Redesigning a minibinder against a pyridoxamine 5'-phosphate oxidase family protein

Let's start with a tryptophan. It sits on a helix of our target, a pyridoxamine 5'-phosphate oxidase family protein from unclassified Streptomyces, and it offers a binder a broad, flat, mostly greasy surface. Nothing here was measured in the lab: the structures and the binding effects are all computational predictions.

Target sequence: MTDITSGTAAGTAAGTSAGIARARRGLYRAVRRQLTAELRTFLDRHTIAVLATADPDGRIHAVPANYLFDDDGRFHIATSSVSRKARNAAARPEVTLTVDDRTDIAWVSAAGTADIVTGAASRALNDRIYRRAWGELAGPLAPVLHRIEDVTLTVTPHTWRSWDFRSAVLPALAAAGVPRAELESWFPSP
Starting binder, 91 residues: GRIKRKQIEKYLKQLSDEIDGDIADDDDDDFDDAVEIIRIMLKLLRLLADDDDDDEDVGDLFEQVLYYLKTLVDFAKEKFGDSVVKEIFEE

The predicted pose of the binder on its target:
């Protein structure tokens, strides 16, 4: 029982190597998963996604857009019916939305099917999007925004991917021997 | 049309240059300057929305102005609090 130091050193070295390998895999991996409470919380904290749609020639059109993520797990984006994103999504409805957080070093991506909503239903959805994005400004802005943004892209997700530095890297650093207090100082919880 | 778009693009550049200069100023001037810049960008949105052309370029410019307005308003609220939003509409 006097080899506690030797056993500890050997276990630490093996744990450090395994932890580093796990961290490297996490840094380069995005995994498919279903919507979770954590993903919903992340999406509720943000208002901007990059929307990727396919042009007629197959090139990718990617632009930022304000979104609303509803209780049914769908995204809503106000836009003009003649915009590139709306025309692309109408013709080729498979789209991708990506939301990232540079402070927490995390992102969520949803591939899904877009539907074009028009008329009064679109106006009602767009009013909800404006309230979420603009708060008190939504009332004065809505008449101006409605003159251009006459449709809503509603995206129903079918495939989710996400990456989170805290879940991908912190376990490996802890396994490599970085104290928990130091990890929390470097990467404070939101 | 096209002439209105060029005039709007020139105005956007002048506004961007004014924002850079005004941000370097004193605290009280910063609040009033932020309110003025936001009001000017709201006027730009109205001009773009009043364009009768259903032109992709006008729609794209409108959404670009809207994106930068959102960024500016979020920054102003972080720096000055919600009072900046109330001031925008007091005129």
């Amino acid at each position: 029982m006097t080899d506690i130091t030797s056993g500890t050193a050997a276990g630490t070295a093996a744990g450090t190597s395994a932890g580093i390998a796990r961290a490297r895999r996490g840094l380069y991996r995005a995994v498919r998963r279903q919507l979770t409470a954590e993903l919903r919380t992340f999406l509720d904290r943000h208002t901007i996604a990059v929307l990727a749609t396919a042009d007629p020639d197959g090139r990718i059109h990617a632009v930022p857009a304000n979104y609303l993520f509803d209780d049914d797990g769908r995204f809503h984006i106000a836009t003009s019916s003649v915009s590139r994103k709306a025309r692309n999504a109408a013709a080729r409805p498979e789209v991708t939305l990506t939301v990232d957080d540079r402070t927490d070093i995390a992102w969520v991506s949803a591939a899904g099917t877009a539907d074009i909503v028009t008329g009064a239903a679109s106006r009602a959805l767009n009013d909800r999007i404006y309230r979420r994005a603009w708060g008190e400004l939504a009332g004065p802005l809505a008449p101006v925004l409605h003159r251009i943004e006459d449709v809503t892209l509603t995206v129903t997700p079918h495939t989710w991917r996400s990456w989170d530095f805290r879940s991908a890297v912190l376990p490996a650093l802890a396994a490599a021997g970085v104290p928990r207090a130091e990890l929390e100082s470097w990467f404070p919880s939101p | 049309g096209r002439i209105k778009r060029k005039q709007i693009e020139k105005y956007l550049k002048q506004l961007s240059d004014e924002i850079d200069g005004d941000i370097a100023d004193d605290d009280d001037d910063d609040f009033d300057d932020a309110v003025e810049i936001i009001r000017i960008m709201l006027k730009l949105l109205r001009l773009l929305a009043d364009d009768d052309d259903d032109d992709e370029d006008v729609g794209d410019l409108f959404e670009q102005v809207l994106y930068y307005l959102k960024t500016l308003v979020d920054f102003a609220k972080e720096k000055f609090g919600d009072s900046v939003v109330k001031e925008i509409f007091e005129e």

The tryptophan is W134. Near it on the target are the greasy residues L137, P140, L141, V144, L145 and I148. The site also has a charged side, with R84, K85, R87 and R147 carrying positive charge and E136 and E149 negative. The binder is a bundle of helices, and the starting design has no reliably predicted pose, so at first we can't say which of its residues touch what. Each design below is compared with the parent sequence, meaning the best one so far.

1. The first mutation is L69E, in the binder's helix 3. It swaps a greasy side chain for a negatively charged one, and the old contacts of L69 are unknown. The design is predicted to bind more weakly, so the starting sequence remains the parent sequence. The new pose is no more reliable than the old, so the contacts can't explain the result.

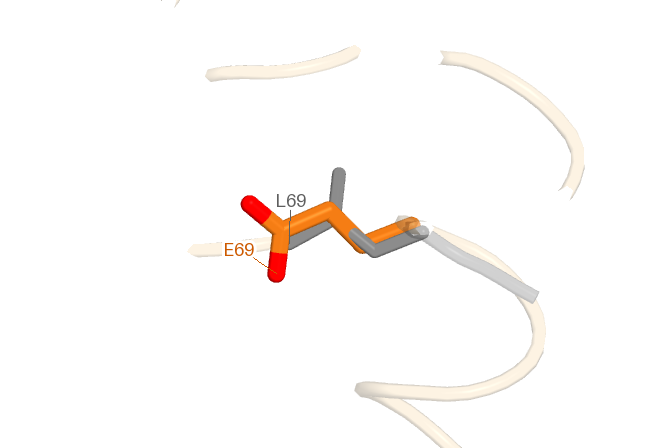
Close-up of L69E with the old binder laid onto the new pose, old side chain gray and new one orange; target residues would be blue, but none is close enough to be drawn. The close-ups each come from a single predicted structure, whose polar contacts are dashed; only those that persist from model to model count as bonds in the text.

2. Next comes D54L, in the loop before helix 3. Again we have no dependable contacts for the old aspartate. This design is predicted to bind more tightly, and it becomes the parent sequence. A pose now emerges in which L54 rests against the target's V82 and I148. A greasy side chain probably suits these two greasy neighbors better than a charged one.

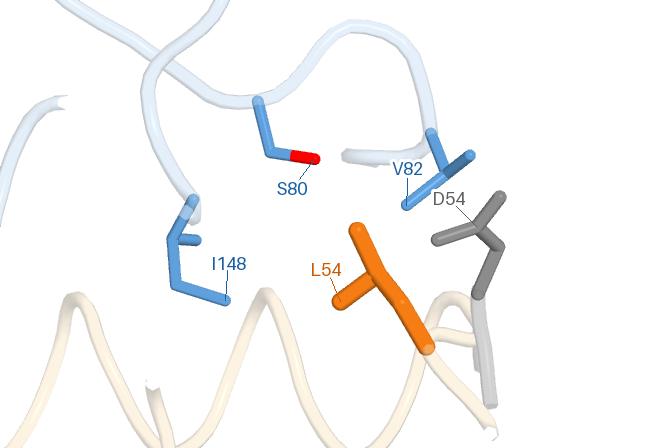
Close-up of D54L, with target residues S80, V82 and I148.

3. Four mutations arrive together in helix 3: D60S, F62M, E63K and Y67Q. In the parent sequence, D60 makes only slight contact with S83 and R84, while F62 lies against V144, L145 and I148. E63 hydrogen-bonds to T79 and to the backbone of S80 and forms a salt bridge with K85, though it also sits near the like-charged E149. Y67 covers I48 and P64. The combination is predicted to destabilize the complex severely, and the parent sequence stays. No trustworthy pose survives. Reversing the charge at E63 would be expected to set it against K85, but the four effects can't be separated.

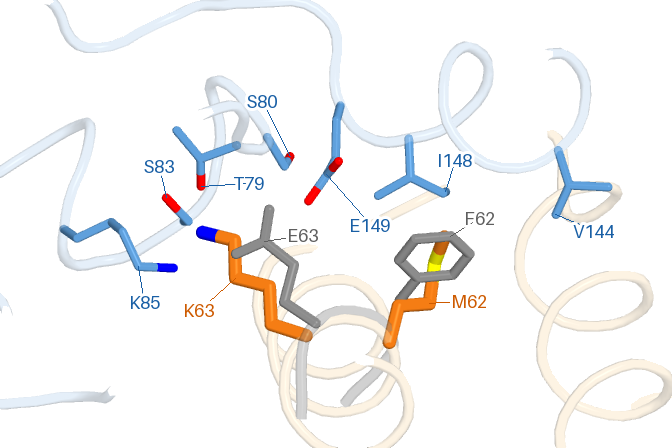
Close-up of E63K and F62M, the variant laid onto the earlier design's pose, with target residues including T79, K85, V144 and E149.

4. F62G now tests one of those positions alone. F62 still covers V144, L145 and I148. The design comes out behind in the prediction and is dropped. Its pose can't be relied on either. Glycine has no side chain to cover that greasy patch, which is a likely reason for the loss.

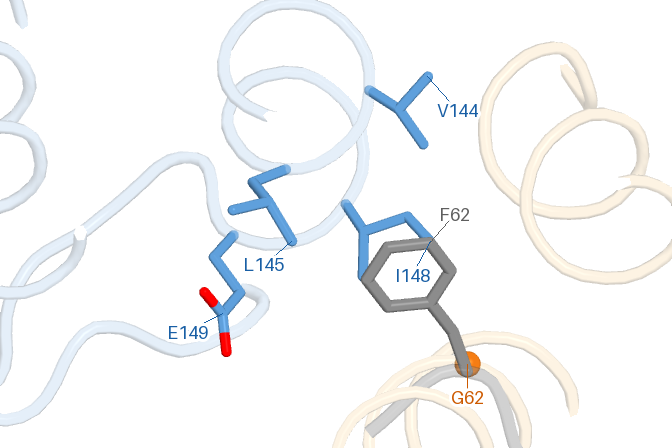
Close-up of F62G, with target residues V144, L145, I148 and E149.

5. We return to position 69 with L69H. Now that there is a pose, we can see L69 resting against W134. Histidine is expected to reduce affinity here, so leucine stays. The predicted pose is lost again, and a more polar side chain is probably a poorer partner for W134.

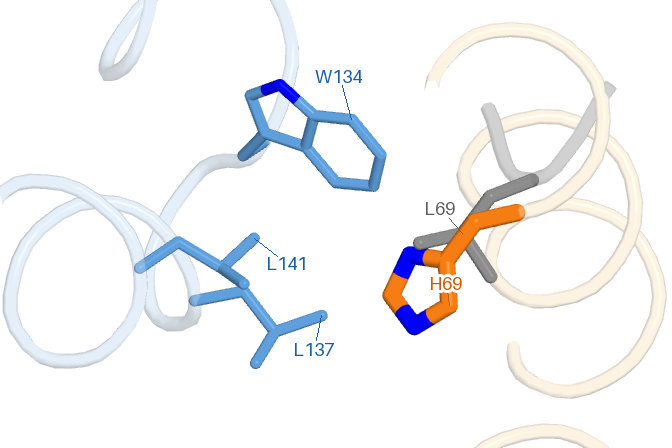
Close-up of L69H, with target residues W134, L137 and L141.

6. E56F is at the start of helix 3. E56 lies along R84 and forms salt bridges with both R84 and R87. The phenylalanine design is predicted to bind more weakly, and the parent sequence holds. F56 only grazes R87, and L54 loses its contact with V82. Phenylalanine has no charge to pair with the two arginines, which likely contributes.

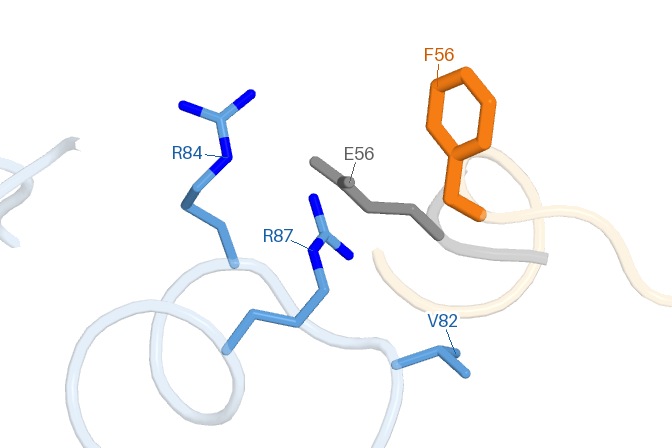
Close-up of E56F, with target residues V82, R84 and R87.

7. The same glutamate is changed again, this time by E56Q, which keeps the size and polarity but removes the charge. The prediction barely moves, and E56 is retained. Q56 lies against V82, S83 and R84. Elsewhere, D60 gains a hydrogen bond to the backbone of R84, and V73 reaches W134. These contacts may make up for the lost salt bridges.

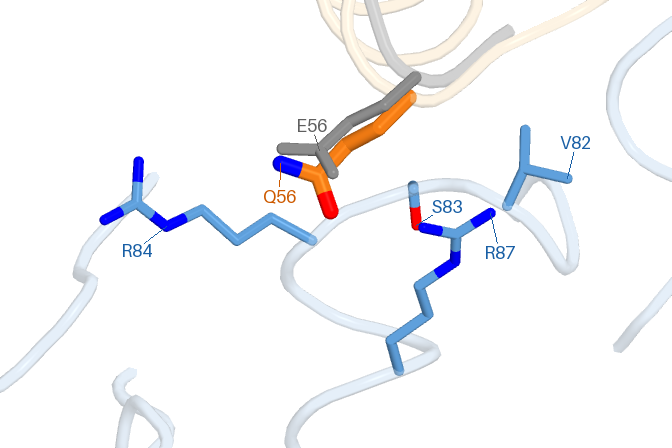
Close-up of E56Q, with target residues V82, S83, R84 and R87.

8. V85E moves us to helix 4. V85 sits against E136 and L137. Putting a glutamate there makes no real difference to predicted affinity, and V85 stays. E85 keeps L137 but loses E136, V73 trades L137 for W134, and I88 picks up L137. The gains and losses may simply cancel.

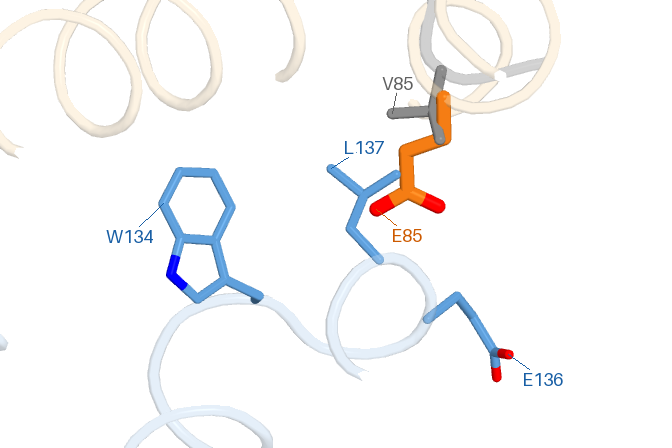
Close-up of V85E, with target residues W134, E136 and L137.

9. In helix 2, D50Q removes a negative charge that forms a salt bridge with R147. Predicted binding is about level with the parent sequence, which is kept. Q50 makes only light contact with R147, while D60 gains a hydrogen bond to the backbone of R84. That gain may offset the loss.

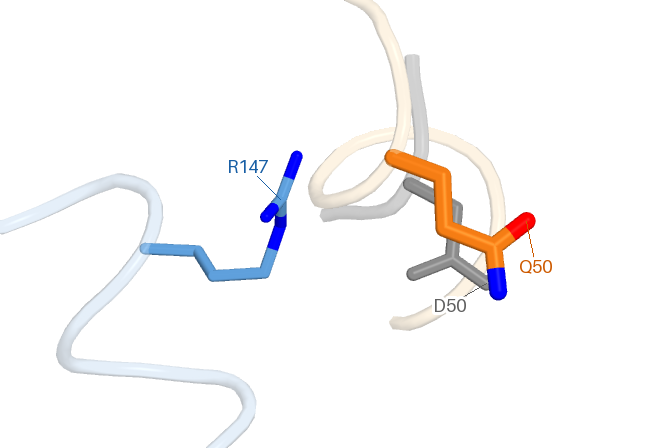
Close-up of D50Q, with target residue R147.

10. D50N tries the shorter amide at the same place, again giving up the salt bridge with R147. This too is predicted to be roughly neutral, and D50 remains. N50 hydrogen-bonds to R147, so a polar contact probably stands in for the charged one.

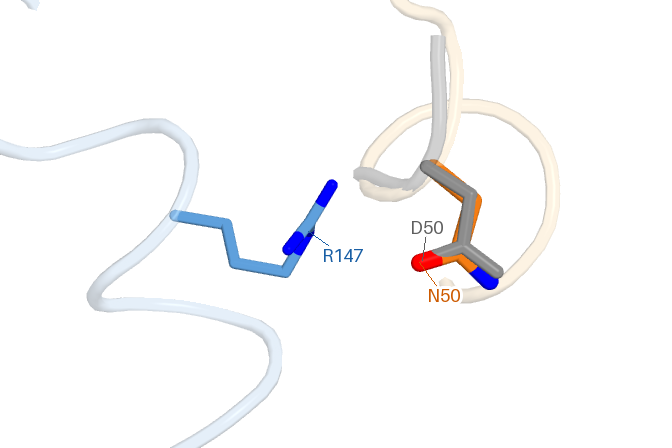
Close-up of D50N, with target residue R147.

11. Another group of four: E56Q, D60S, F62I and L69V. The old residues are familiar: E56 pairs with R84 and R87, D60 lightly meets S83 and R84, F62 covers V144, L145 and I148, and L69 rests on W134. Together the mutations are predicted to weaken binding greatly, and none is carried forward. The pose can't be trusted. E56Q alone was neutral, so the damage probably involves the other three, or the combination itself. Both greasy replacements are smaller than the originals, but neither is tested alone.

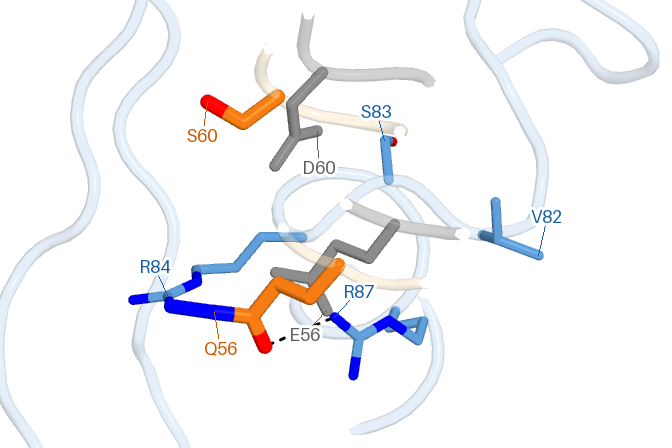
Close-up of E56Q and D60S, with target residues V82, S83, R84 and R87.

12. G59Y puts a large aromatic residue in helix 3 where a glycine only brushes I148. The design is predicted to bind more tightly and becomes the parent sequence. Y59 hydrogen-bonds to T79 and E149 and lies against T79, S80, S83, I148 and E149. There is a cost: E63 loses its contacts with T79, and A49 loses R147. Tyrosine's size and its polar hydroxyl plausibly suit this mixed surface.

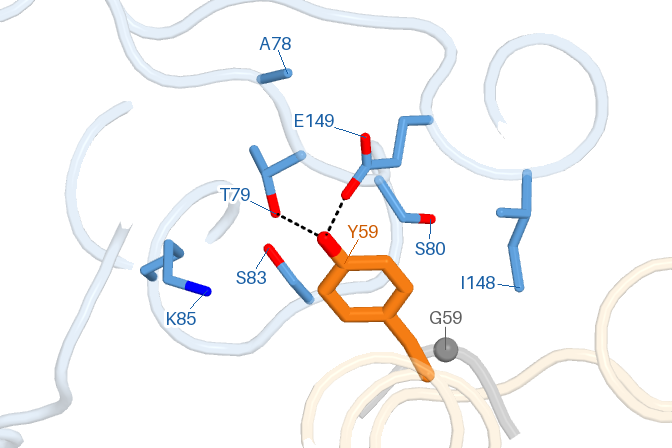
Close-up of G59Y, with target residues including T79, S80, S83, I148 and E149.

13. V73S, farther along helix 3, replaces a greasy side chain that rests on L137 with a small polar one. It comes out ahead in the prediction, and S73 is carried forward. Serine itself makes only faint contact with W134 and L137, so its own contacts don't explain the gain. Elsewhere, K86 forms a salt bridge with E136, and F89 gains contact with W134 and L141. Those changes may be the reason.

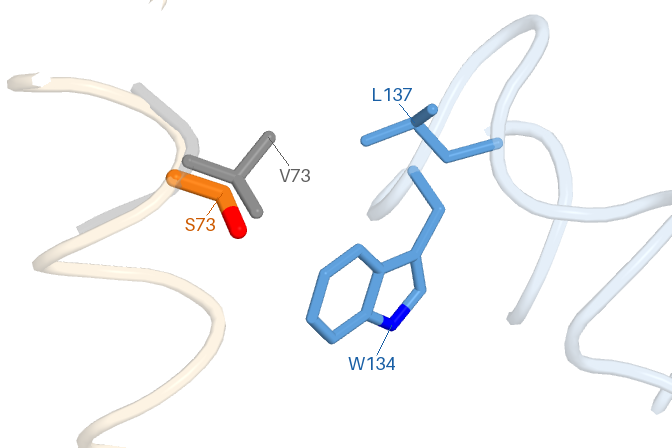
Close-up of V73S, with target residues W134 and L137.

14. D55N is in the loop beside L54. D55 has only a slight contact with V82. The mutation leaves predicted affinity essentially unchanged, and D55 is kept. N55 makes the same slight contact, so there is little reason to expect a shift.

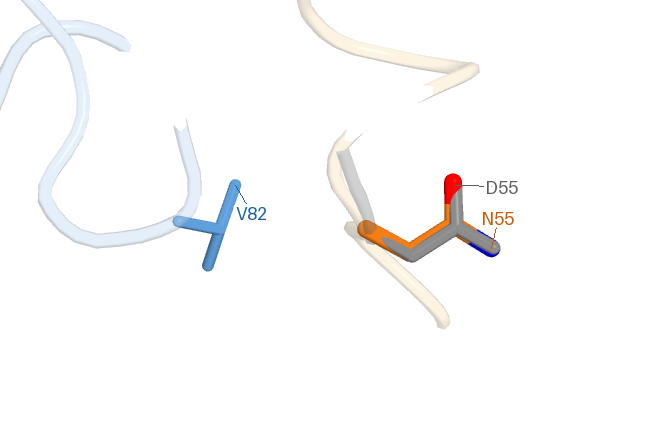
Close-up of D55N, with target residue V82.

15. F89H is in helix 4. F89 spreads over W134, L137, P140 and L141. The histidine design is predicted to bind more weakly, and the parent sequence stands. H89 only skims E136 and P140, and the K86 salt bridge with E136 disappears. L42 and L69 both gain L141, while D82 comes close to the like-charged E136. Histidine is smaller and more polar, so it probably covers this greasy patch less well.

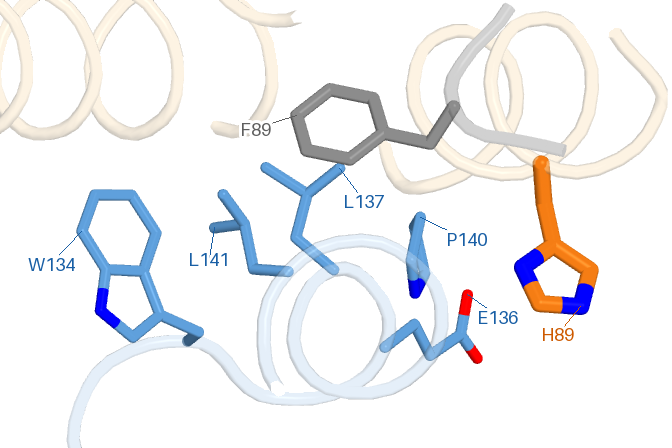
Close-up of F89H, with target residues W134, E136, L137, P140 and L141.

16. Y59D revisits the tyrosine that hydrogen-bonds to T79 and E149 and covers their neighbors. The mutation is predicted to destabilize the complex strongly, so Y59 stays. D59 hydrogen-bonds to S80 and touches S83, but the rest of the tyrosine's contacts go. Farther away, K86 loses E136, and F89 loses W134 and L141, while L42 gains L141. Aspartate is probably too small to replace the aromatic ring.

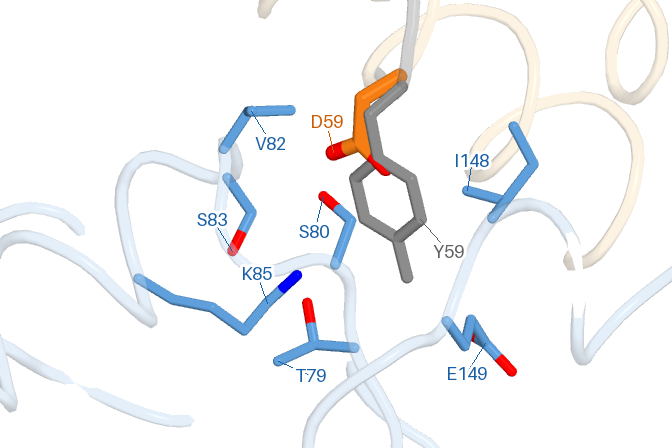
Close-up of Y59D, with target residues including T79, S80, S83, I148 and E149.

17. The last design combines Q14V, R46K, Y67W and K86L. In the parent sequence, Q14 and Y67 have no steady contact with the target, R46 lies against V144, and K86 forms a salt bridge with E136. Together the four are predicted to stabilize the complex, and all are carried forward. V14 still has no steady contact, and K46 keeps V144. W67 now covers I48, P64 and A65, L86 rests on E136, L137 and P140, and E90 gains P140. The added greasy contact may help, but no single mutation can take the credit.

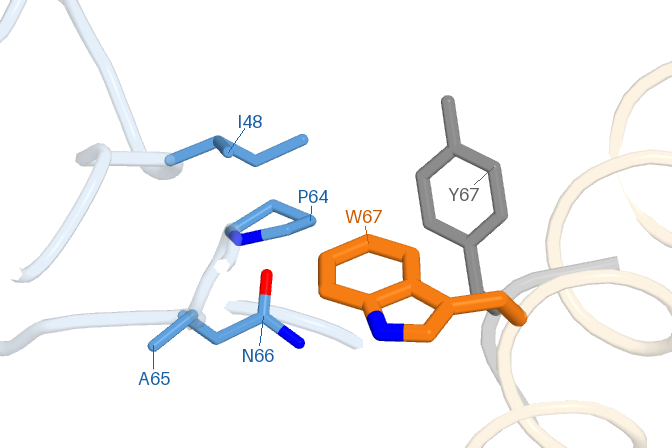
Close-up of Y67W, with target residues I48, P64, A65 and N66.

This is the best design overall, with a reliably predicted interface and predicted binding far better than the starting design's.

Final binder: GRIKRKQIEKYLKVLSDEIDGDIADDDDDDFDDAVEIIRIMLKLLKLLADDDDLDEDVYDLFEQVLWYLKTLSDFAKEKFGDSVVLEIFEE

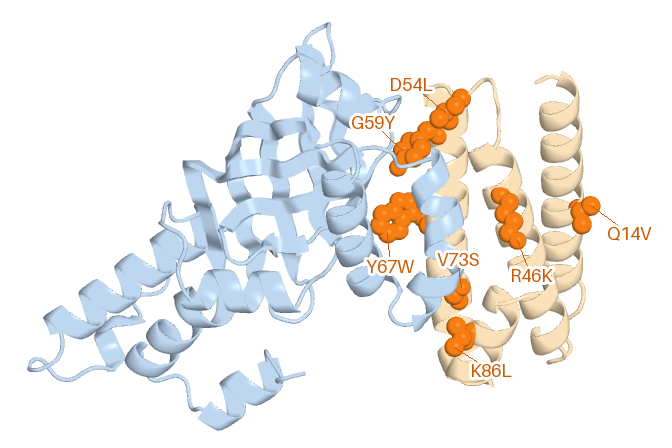
The whole final complex, target pale blue and binder pale orange, with side chains that differ from the start shown as orange spheres.

So what does this target want from a binder? Around W134, the predictions favor greasy side chains: leucine at 69, where glutamate and histidine both do worse, and phenylalanine at 89, where histidine does worse. Phenylalanine at 62 covers V144, L145 and I148, and glycine is a poor substitute. Isoleucine and methionine there were tried only in failing groups, so they remain unresolved.

At the edge near T79 and E149, position 59 calls for a large aromatic that can also hydrogen-bond; avoid glycine or aspartate. Leucine at 54 is favored over aspartate, beside V82 and I148.

Facing the arginines, position 56 should stay polar: glutamate or glutamine, not phenylalanine. Position 50 accepts aspartate, asparagine or glutamine. Keeping E63 opposite K85 is sensible, though its reversal was never tested alone.

Not every contact needs more grease. Serine is favored over valine at 73, while 55 and 85 tolerate the changes tried. Tryptophan at 67 and leucine at 86 look promising, but they came as part of a group, so their separate value remains open.